# An antibody against a helical face of a cellobiose-specific IIA protein

A glutamate projects from a helix in the middle of this site, where an antibody's loops can offer it backbone hydrogen bonds. It belongs to the cellobiose-specific IIA component of a Breznakia phosphotransferase system (PTS). All structures and changes in binding described here came from prediction, not measurement.

Target sequence: MNEEIVEQAMTIILHAGNAKATVIEAMNAFVENNDVEMVKNKIDEAGKELGKAHEIQTSLLFDEMQGKDSKVGILMVHAQDHFMNAITIRDLANIMIQMAERKQ

Starting antibody Fv: VH: QVQLVQSGAEVRKPGASVTVSCKTSGYTSDVGTDVWVRQAPGQGLEWMGVIFDLTGKAYFAQKFKGRVTLTRDTSTSTVFMELSSLRSDDTAIYYCARTVFIFNVGFLRPVVQFWGQGTLVTVSS VL: DIVMTQSPLSLPVTPGEAASISCRSSQSLLDFDGNVYLDWYLQKPGQSPQLLIYLETNRATGVPHRFSGSGSGTEFTLKISRVEAEDVGVYYCMQSLAMPTFGQGTKVEIK

Backbone model:
């Protein structure tokens, strides 16, 4: 496996994992403290982490555009799974907070 | 919010080089891409290249490979575009622009949302 | 490179009327992720370009609803339902499926 591709996949997994963990921990705390502002801040923090993963993914697309033939291995597929899961978790948390704000 | 401020107009002779700077201010994620686009007088927009924050990689349209260099000074949030071996048809307004991750969705390619004011480079024969 | 062809290149309009700008790509801009990588920009006189529409149909933040995008994989349309004086300028389509390329531009001006 190309050493650069492995490094890129692991970097995506790292940033996606950090984003997911940030949101899940915030939502767990929210269940106990009902602090909407804290969750909004953590969602923003997760967005920055996802931005880092997205940059790596986008640079891979540009590599392909310039003729770099990279074989996609199972590790990169796994990295994409982490990325999409983290996005989904953040999006759901946003919806849940909006629902909580409307309870009055 | 995000503002891109470019260096001032430049005049050069054919065969010379020019450097245009682009400083980003305002709060955003520290990661993203800086895109360079030019526009010759009375002509349309022409995409030149892009530089990525995290990887530091730069990519160029085929027309500009070998003549354009993109570098980034992270301490000043400034990107530098150098165009070498200037010709009279390089006379144009050069724009820097910055992409955004509007939805942070999977394979979505970056969308160019913030633009600098443009820098006129005149190459006189 | 993917060639982007706009028509018309010049579009004189009367305020209050609808306007339509076409853009055609040399190959499909639909990717397997379901997105169509076609953006629209407006460059008002003396200004930098500004994003109007991204991914074929999505209005950028602050863009009035009178702007709408549509299309297929190779044929795209930007519509302005009721042209206002502030809408004058040059409209560009751009593809980002491959190394980005712009159309030639469509100059919209008041008649």
């Amino acid at each position: 496996m190309n050493e650069e591709i492995v490094e890129q996949a692991m970097t995506i997994i790292l940033h996606a994992g950090n984003a997911k963990a940030t949101v899940i921990e915030a939502m767990n705390a929210f269940v106990e403290n009902n602090d909407v502002e804290m969750v909004k801040n953590k969602i923003d923090e997760a967005g920055k982490e996802l931005g880092k993963a997205h940059e790596i993914q986008t640079s891979l697309l540009f590599d392909e555009m310039q003729g770099k033939d990279s074989k996609v291995g199972i590790l990169m597929v796994h990295a994409q799974d982490h990325f999409m899961n983290a996005i989904t978790i953040r999006d759901l948390a946003n919806i849940m907070i909006q629902m909580a704000e409307r309870k009055q | 919010q995000v503002q891109l401020v470019q260096s001032g107009a430049e005049v050069r002779k054919p065969g010379a080089s020019v450097t245009v700077s682009c400083k980003t201010s305002g709060y955003t994620s520290d990661v993203g891409t800086d895109v360079w686009v030019r526009q010759a007088p009375g002509q349309g927009l022409e995409w030149m290249g892009v530089i990525f924050d995290l990887t530091g990689k730069a990519y160029f349209a085929q027309k500009f490979k070998g003549r354009v260099t993109l570098t980034r000074d992270t301490s000043t949030s400034t990107v530098f575009m150098e165009l070498s071996s200037l010709r009279s048809d390089d006379t144009a307004i050069y724009y820097c622009a910055r992409t955004v991750f509007i939805f942070n969705v999977g394979f979505l390619r970056p969308v160019v949302q913030f633009w600098g004011q443009g820098t006129l480079v005149t190459v006189s024969s | 490179d993917i060639v982007m062809t706009q028509s018309p290149l010049s579009l004189p309009v009367t305020p209050g009327e609808a306007a339509s700008i076409s853009c055609r790509s040399s190959q499909s801009l639909l990717d397997f992720d379901g997105n169509v990588y076609l953006d629209w920009y407006l460059q008002k006189p003396g200004q930098s370009p500004q994003l109007l529409i991204y991914l074929e149909t999505n209005r950028a933040t602050g863009v009035p609803h009178r702007f709408s995008g549509s299309g297929s994989g190779t044929e795209f349309t930007l519509k302005i339902s009721r042209v206002e004086a502030e809408d004058v300028g040059v409209y560009y389509c751009m593809q980002s499926l491959a190394m980005p390329t712009f159309g030639q531009g469509t100059k919209v001006e008041i008649k």

Binder residues carry HC (heavy chain) or LC (light chain), and unprefixed residues belong to the target. Numbering runs sequentially along each chain. Each mutant was compared with the parent sequence, the best design up to that point.

## Around Glu55 and Phe62

In the starting model, backbone groups of HC CDR1 and CDR2 hydrogen-bonded to that glutamate, Glu55. Farther along the helix, both chains met Phe62.

The first mutant, HC Gly32 to Tyr with LC Met99 to Gly, was predicted to be damaging. It could not be placed reliably on the target, so any explanation is tentative. A bulky ring may have crowded the backbone bond from HC Gly32 to Glu55, while glycine could not cover Phe62 and Met65 as methionine had.

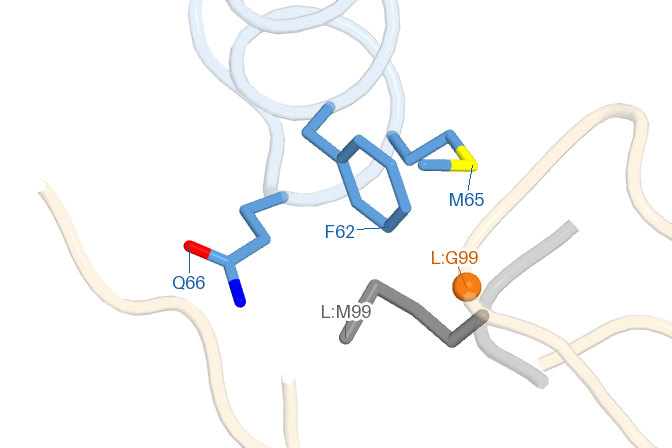
LC Met99 to Gly near Phe62, Met65 and Gln66, with the old side chain gray, the new one orange and target residues blue. In every panel, a dashed line is a polar contact in that particular model; the description keeps to bonds found in a majority of the models.

With HC Asp53 to Leu, HC Leu54 to Phe, HC Phe103 to Thr and LC Ala98 to Glu, predicted binding was improved. HC Leu53 kept the backbone bond to Glu55 while removing a nearby negative charge, plausibly relieving repulsion. HC Phe54 lay against Lys52 and Glu55, HC Thr103 engaged Arg90, and LC Glu98 only grazed Met65. Credit could not be divided, and all four were carried forward.

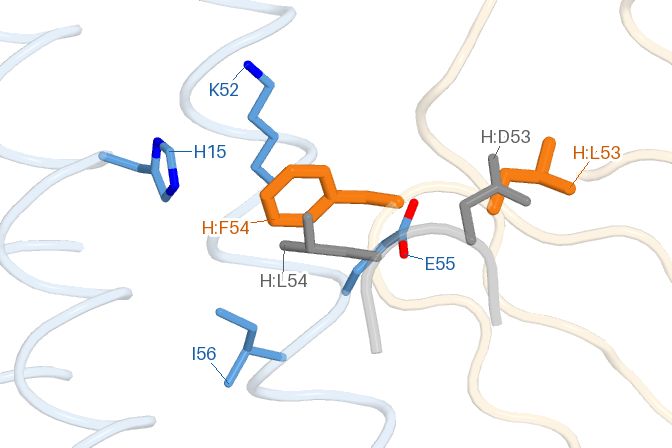
HC Leu54 to Phe and HC Asp53 to Leu beside His15, Lys52, Glu55 and Ile56.

HC Phe52 to Leu together with HC Thr55 to Val was predicted to stabilize the complex. The leucine kept Thr58 and Ser59 but gave up Glu55 and Phe62. Valine, which replaces threonine's hydroxyl with a methyl, retained the backbone bond and added nonpolar contact with Glu55 and Ile56. Both joined the parent sequence.

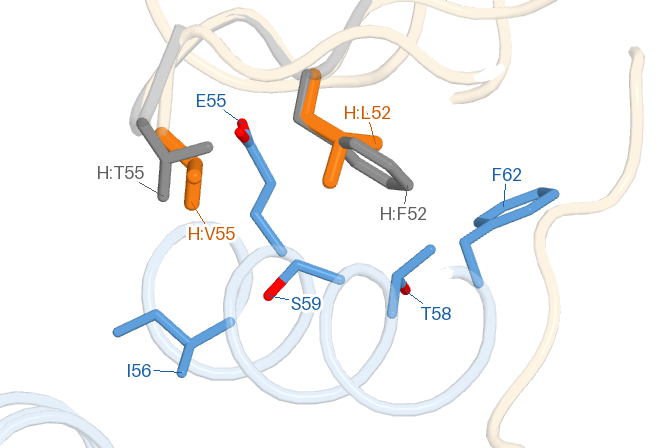
HC Phe52 to Leu and HC Thr55 to Val along Glu55, Ile56, Thr58, Ser59 and Phe62.

The mutant combining HC Asp30 to Lys, HC Leu52 to Gln and HC Gly106 to Ile was expected to be a weaker binder. Glutamine hydrogen-bonded to the Glu55 backbone but let go of Thr58, and LC Met99 lost Phe62. The new bond perhaps did not repay the lost packing. The other substituted residues hardly reached the target.

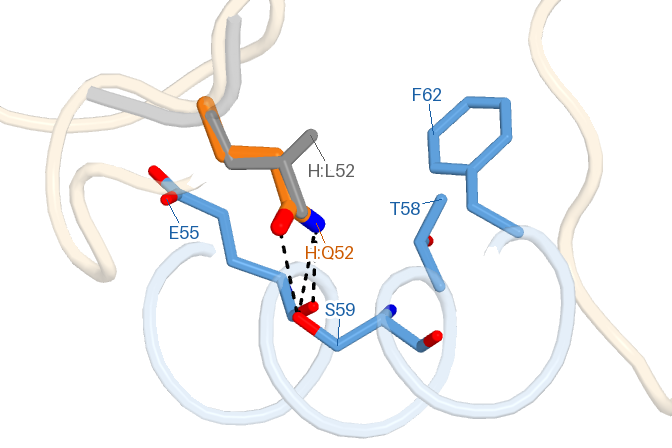
HC Leu52 to Gln near Glu55, Thr58, Ser59 and Phe62.

Pairing HC Asp30 to Glu with HC Phe54 to Leu was expected to hurt. HC Glu30 made no lasting contact. Leucine met the same residues as the ring had, but HC Val55 lost Ile56 and HC Tyr59 lost its packing against Ser59, suggesting a less snug CDR2.

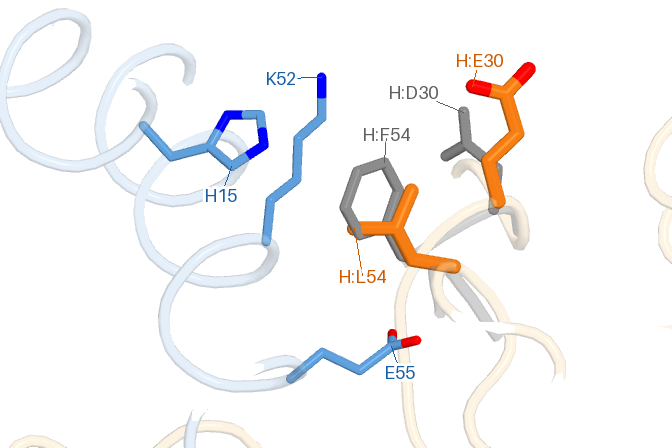
HC Phe54 to Leu and HC Asp30 to Glu, shown with His15, Lys52 and Glu55.

## HC CDR3 and the neighbouring loops

HC Gly32 to Ala, HC Thr103 to Ile, HC Arg109 to Leu and LC Met99 to Arg were together predicted to be severely damaging. Alanine preserved the bond to Glu55, but the other substitutions gave up contacts with Arg90 and Leu61 and loosened those with Phe62 and Met65. A charged arginine probably suited that last, hydrophobic pair poorly.

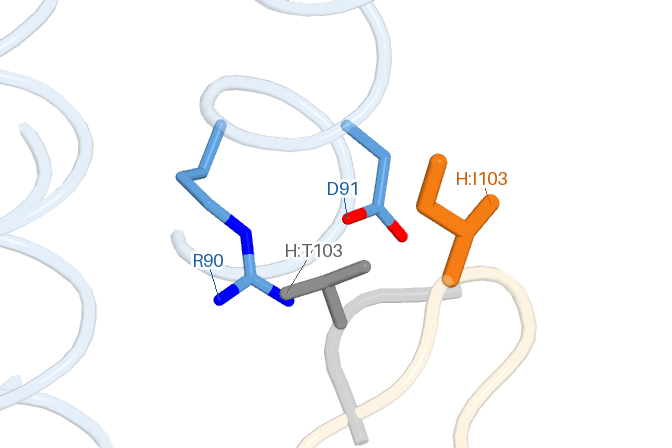
HC Thr103 to Ile near Arg90 and Asp91.

For HC Thr28 to Ser, HC Phe54 to Leu and HC Arg109 to His, predicted binding was sharply reduced. Serine, a methyl group shorter, only brushed Lys48, and histidine did not hold Leu61. As in the previous HC Leu54 mutant, HC Val55 lost Ile56, hinting that the ring helped seat its neighbour.

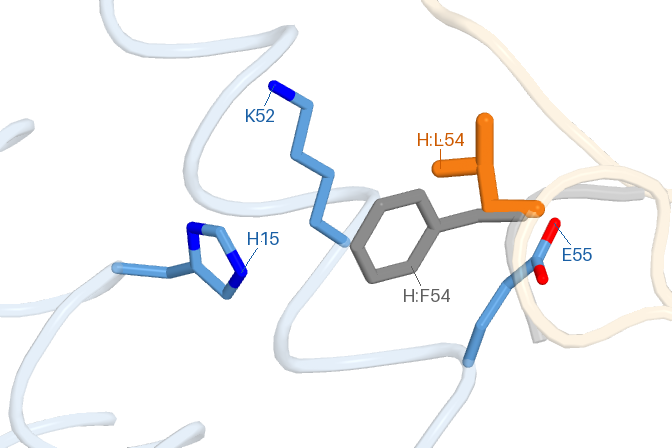
HC Phe54 to Leu beside His15, Lys52 and Glu55.

HC Val31 to Pro with HC Leu52 to Phe was predicted to destabilize the complex greatly. The contacts did not explain this: proline still met Gly51 and Lys52, and phenylalanine regained Glu55 and Phe62. Proline's restricted backbone may have strained CDR1, but it was not tested alone.

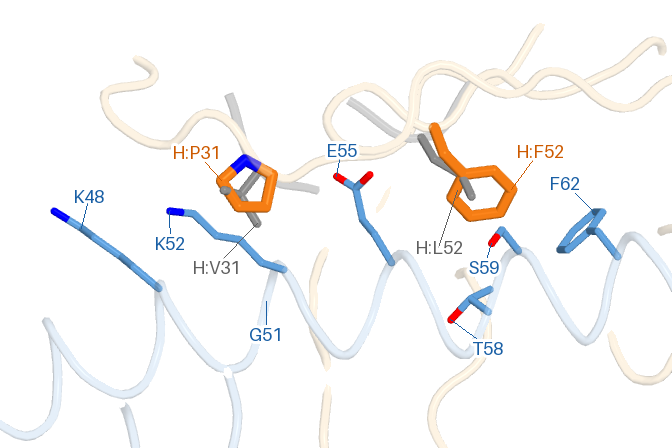
HC Val31 to Pro and HC Leu52 to Phe along Lys48, Gly51, Lys52, Glu55, Thr58, Ser59 and Phe62.

The combination of HC Leu53 to Asn, HC Phe54 to Glu and HC Arg109 to Ile was expected to be a much weaker binder. Both CDR2 residues kept their backbone bonds to Glu55, but HC Gly32 lost its own, and HC Ile109 left Leu61. Putting another carboxylate beside Glu55 was a plausible cost.

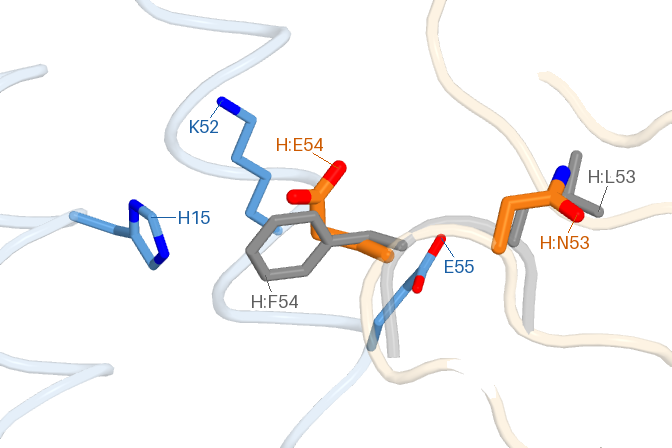
HC Phe54 to Glu and HC Leu53 to Asn near His15, Lys52 and Glu55.

## From His54 across to Asp91

HC Thr33 to Leu, HC Arg109 to His and LC Asp33 to Tyr were jointly predicted to be advantageous, and all were kept. HC Leu33 reached His54, which threonine had not, while neither of the other new residues held the target. The binder also shifted: HC Phe54 gained His15, HC Asn104 hydrogen-bonded to Asp91 and Asn94, and HC Thr103 left Arg90. Losing HC Arg109, a feature of several earlier mutants, was therefore not necessarily costly.

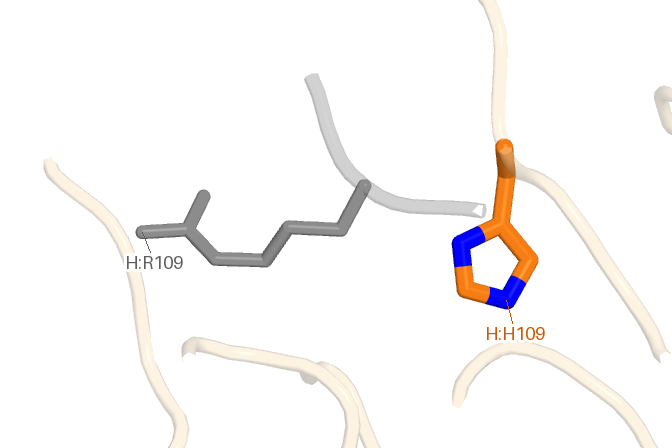
HC Arg109 to His, with the old binder laid onto the new pose and no target residue near enough to draw.

HC Leu33 to Gly, HC Leu52 to Val, HC Thr103 to Asp and HC Phe107 to Asp were expected to hurt badly. The smaller side chains surrendered His54, Thr58 and Ser59. Both aspartates engaged Arg90, HC Asp103 through a salt bridge, but HC Asn104 lost Asp91 and Asn94. An attractive charge pair apparently could not offset those losses.

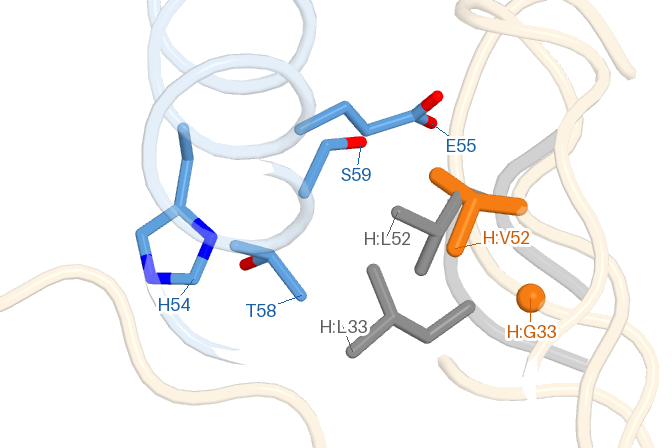
HC Leu52 to Val and HC Leu33 to Gly beside His54, Glu55, Thr58 and Ser59.

Predicted binding was reduced by HC Pro110 to Trp with LC Met99 to Gly. Tryptophan still touched His54, but glycine left Phe62 largely uncovered. HC Asn104 also came away from Asp91, Asn94 and Ile95, so the proline may have helped shape CDR3.

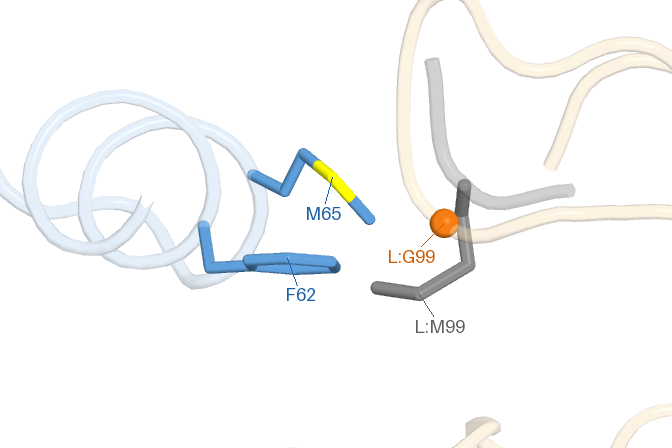
LC Met99 to Gly facing Phe62 and Met65.

A mutant carrying HC Phe54 to Gly, HC Asn104 to Asp, HC Val105 to Gly and HC Pro110 to Trp was predicted to be highly damaging. The binder moved, and tryptophan left His54. HC Gly54 retained the backbone bond but had no side chain for His15 or Lys52. The CDR3 tip lost its bonds to Asp91, possibly repelled through the new aspartate or loosened by the glycine.

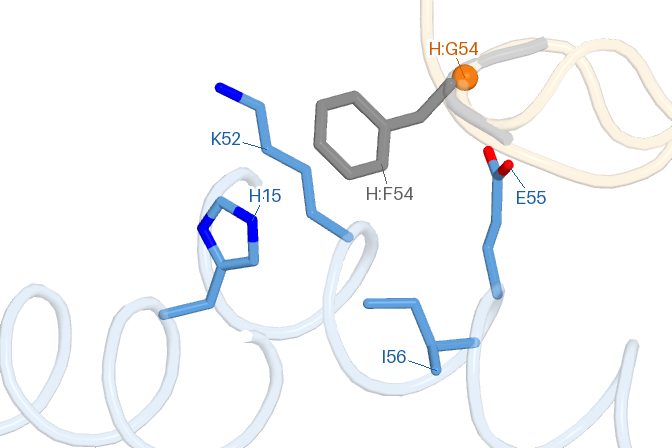
HC Phe54 to Gly near His15, Lys52, Glu55 and Ile56.

HC Leu33 to Thr, HC Phe54 to Asp and HC Tyr59 to Asn were predicted to destabilize the complex strongly. Threonine lost His54, and aspartate replaced the ring's packing with a like charge next to Glu55. Asparagine kept Phe62 and bonded to Gln66, but lacked tyrosine's hydrogen bonds to Ser59 and Asp63, probably being too short.

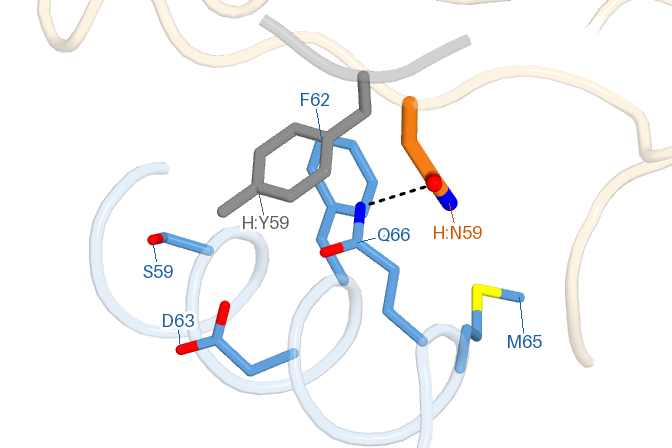
HC Tyr59 to Asn beside Ser59, Phe62, Asp63, Met65 and Gln66.

## The Phe83 and Ile87 patch and the light chain edge

With HC Leu108 to Pro and LC Pro100 to Tyr, the antibody was expected to be a weaker binder. Leucine had spanned two helices, touching Leu50 and His54 on one and Phe83 and Ile87 on the other. Proline kept only the latter pair, and HC Asn104 lost its hydrogen bonds. LC position 100 stayed off the target.

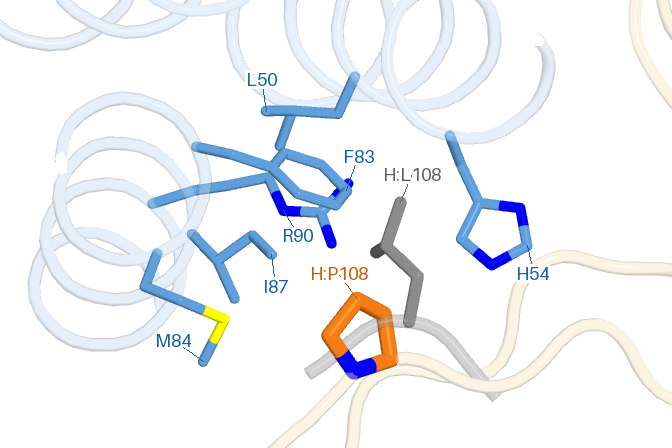
HC Leu108 to Pro among Leu50, His54, Phe83, Met84, Ile87 and Arg90.

HC Leu108 to Pro, this time with LC Ala60 to Phe and LC Met99 to Gly, was predicted to be damaging. Proline met His54, Phe83, Met84 and Ile87, yet Leu50 and the HC Asn104 bonds were again lost, suggesting an altered loop. LC Gly99 gave up Phe62, and LC Phe60 found no partner.

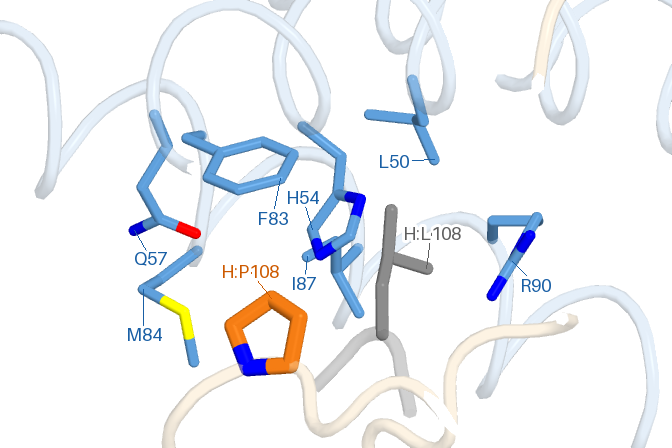
HC Leu108 to Pro with Leu50, His54, Gln57, Phe83, Met84, Ile87 and Arg90.

Under HC Thr28 to Ile, HC Val31 to Gly, HC Tyr59 to Leu and HC Leu108 to Arg, predicted binding was greatly reduced. The binder shifted, and CDR1 lost contacts with Lys48, Gly51, Lys52 and Glu55. HC Leu59 could not supply tyrosine's hydrogen bonds, while HC Arg108 brought a positive charge into a largely nonpolar patch beside Arg90.

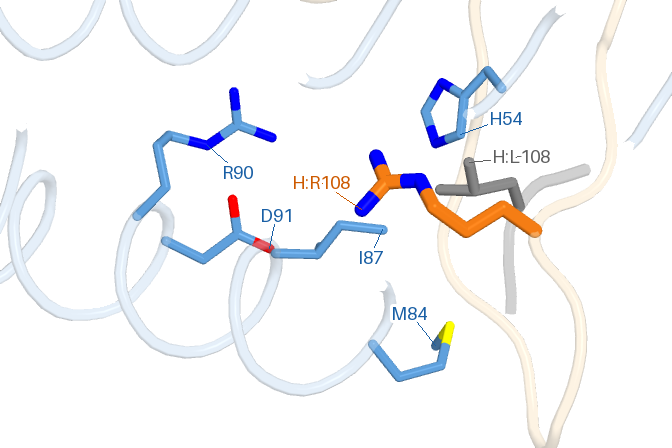
HC Leu108 to Arg near His54, Met84, Ile87, Arg90 and Asp91, with the old binder laid onto the new pose.

HC Phe107 to Leu, HC Pro110 to Trp and LC Met99 to Gly were expected to hurt. HC position 107 was peripheral with either side chain. As when the other two substitutions appeared without it, Phe62 lost its methionine cover and HC Asn104 disengaged, which pointed to that pair.

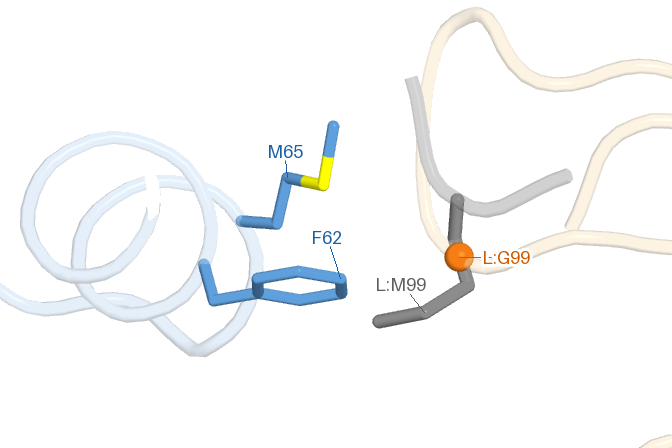
LC Met99 to Gly beside Phe62 and Met65.

## The whole interface

The best design overall was the parent sequence established by HC Thr33 to Leu, HC Arg109 to His and LC Asp33 to Tyr. It was expected to be a much stronger binder than the start, and its interface was modelled with confidence.

Final antibody Fv: VH: QVQLVQSGAEVRKPGASVTVSCKTSGYTSDVGLDVWVRQAPGQGLEWMGVILLFVGKAYFAQKFKGRVTLTRDTSTSTVFMELSSLRSDDTAIYYCARTVFITNVGFLHPVVQFWGQGTLVTVSS VL: DIVMTQSPLSLPVTPGEAASISCRSSQSLLDFYGNVYLDWYLQKPGQSPQLLIYLETNRATGVPHRFSGSGSGTEFTLKISRVEAEDVGVYYCMQSLEMPTFGQGTKVEIK

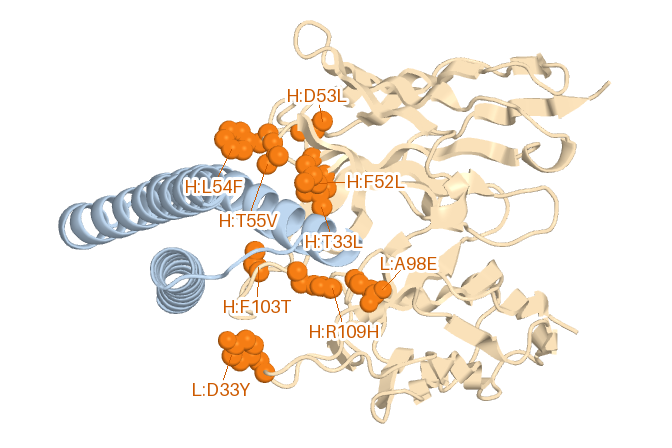
The final complex, with the target pale blue, the binder pale orange and side chains that differ from the start as orange spheres.

Most substitutions were only tested in groups, so the preferences that follow are inferences. The predictions favored surrounding Glu55 with backbone hydrogen bonds from HC Gly32 and HC positions 53 to 55, with nonpolar side chains on those CDR2 residues: leucine, an aromatic ring reaching His15 and Lys52, and valine against Ile56. Along the same helix, they favored HC Thr28 and HC Val31 near Lys48, HC Leu33 and HC Pro110 on His54, and HC Leu52 on Thr58 and Ser59. Phe62 suited the long hydrophobic LC Met99 and HC Tyr59, whose hydroxyl could also bond nearby.

On the adjacent helix, the predictions favored a bridging leucine at HC position 108 and a neutral HC Asn104 bonding to Asp91 and Asn94. They disfavored acidic side chains beside Glu55 or Asp91, arginine on the hydrophobic patches, glycine in place of a packing side chain, and prolines added or removed at the heavy chain positions tried.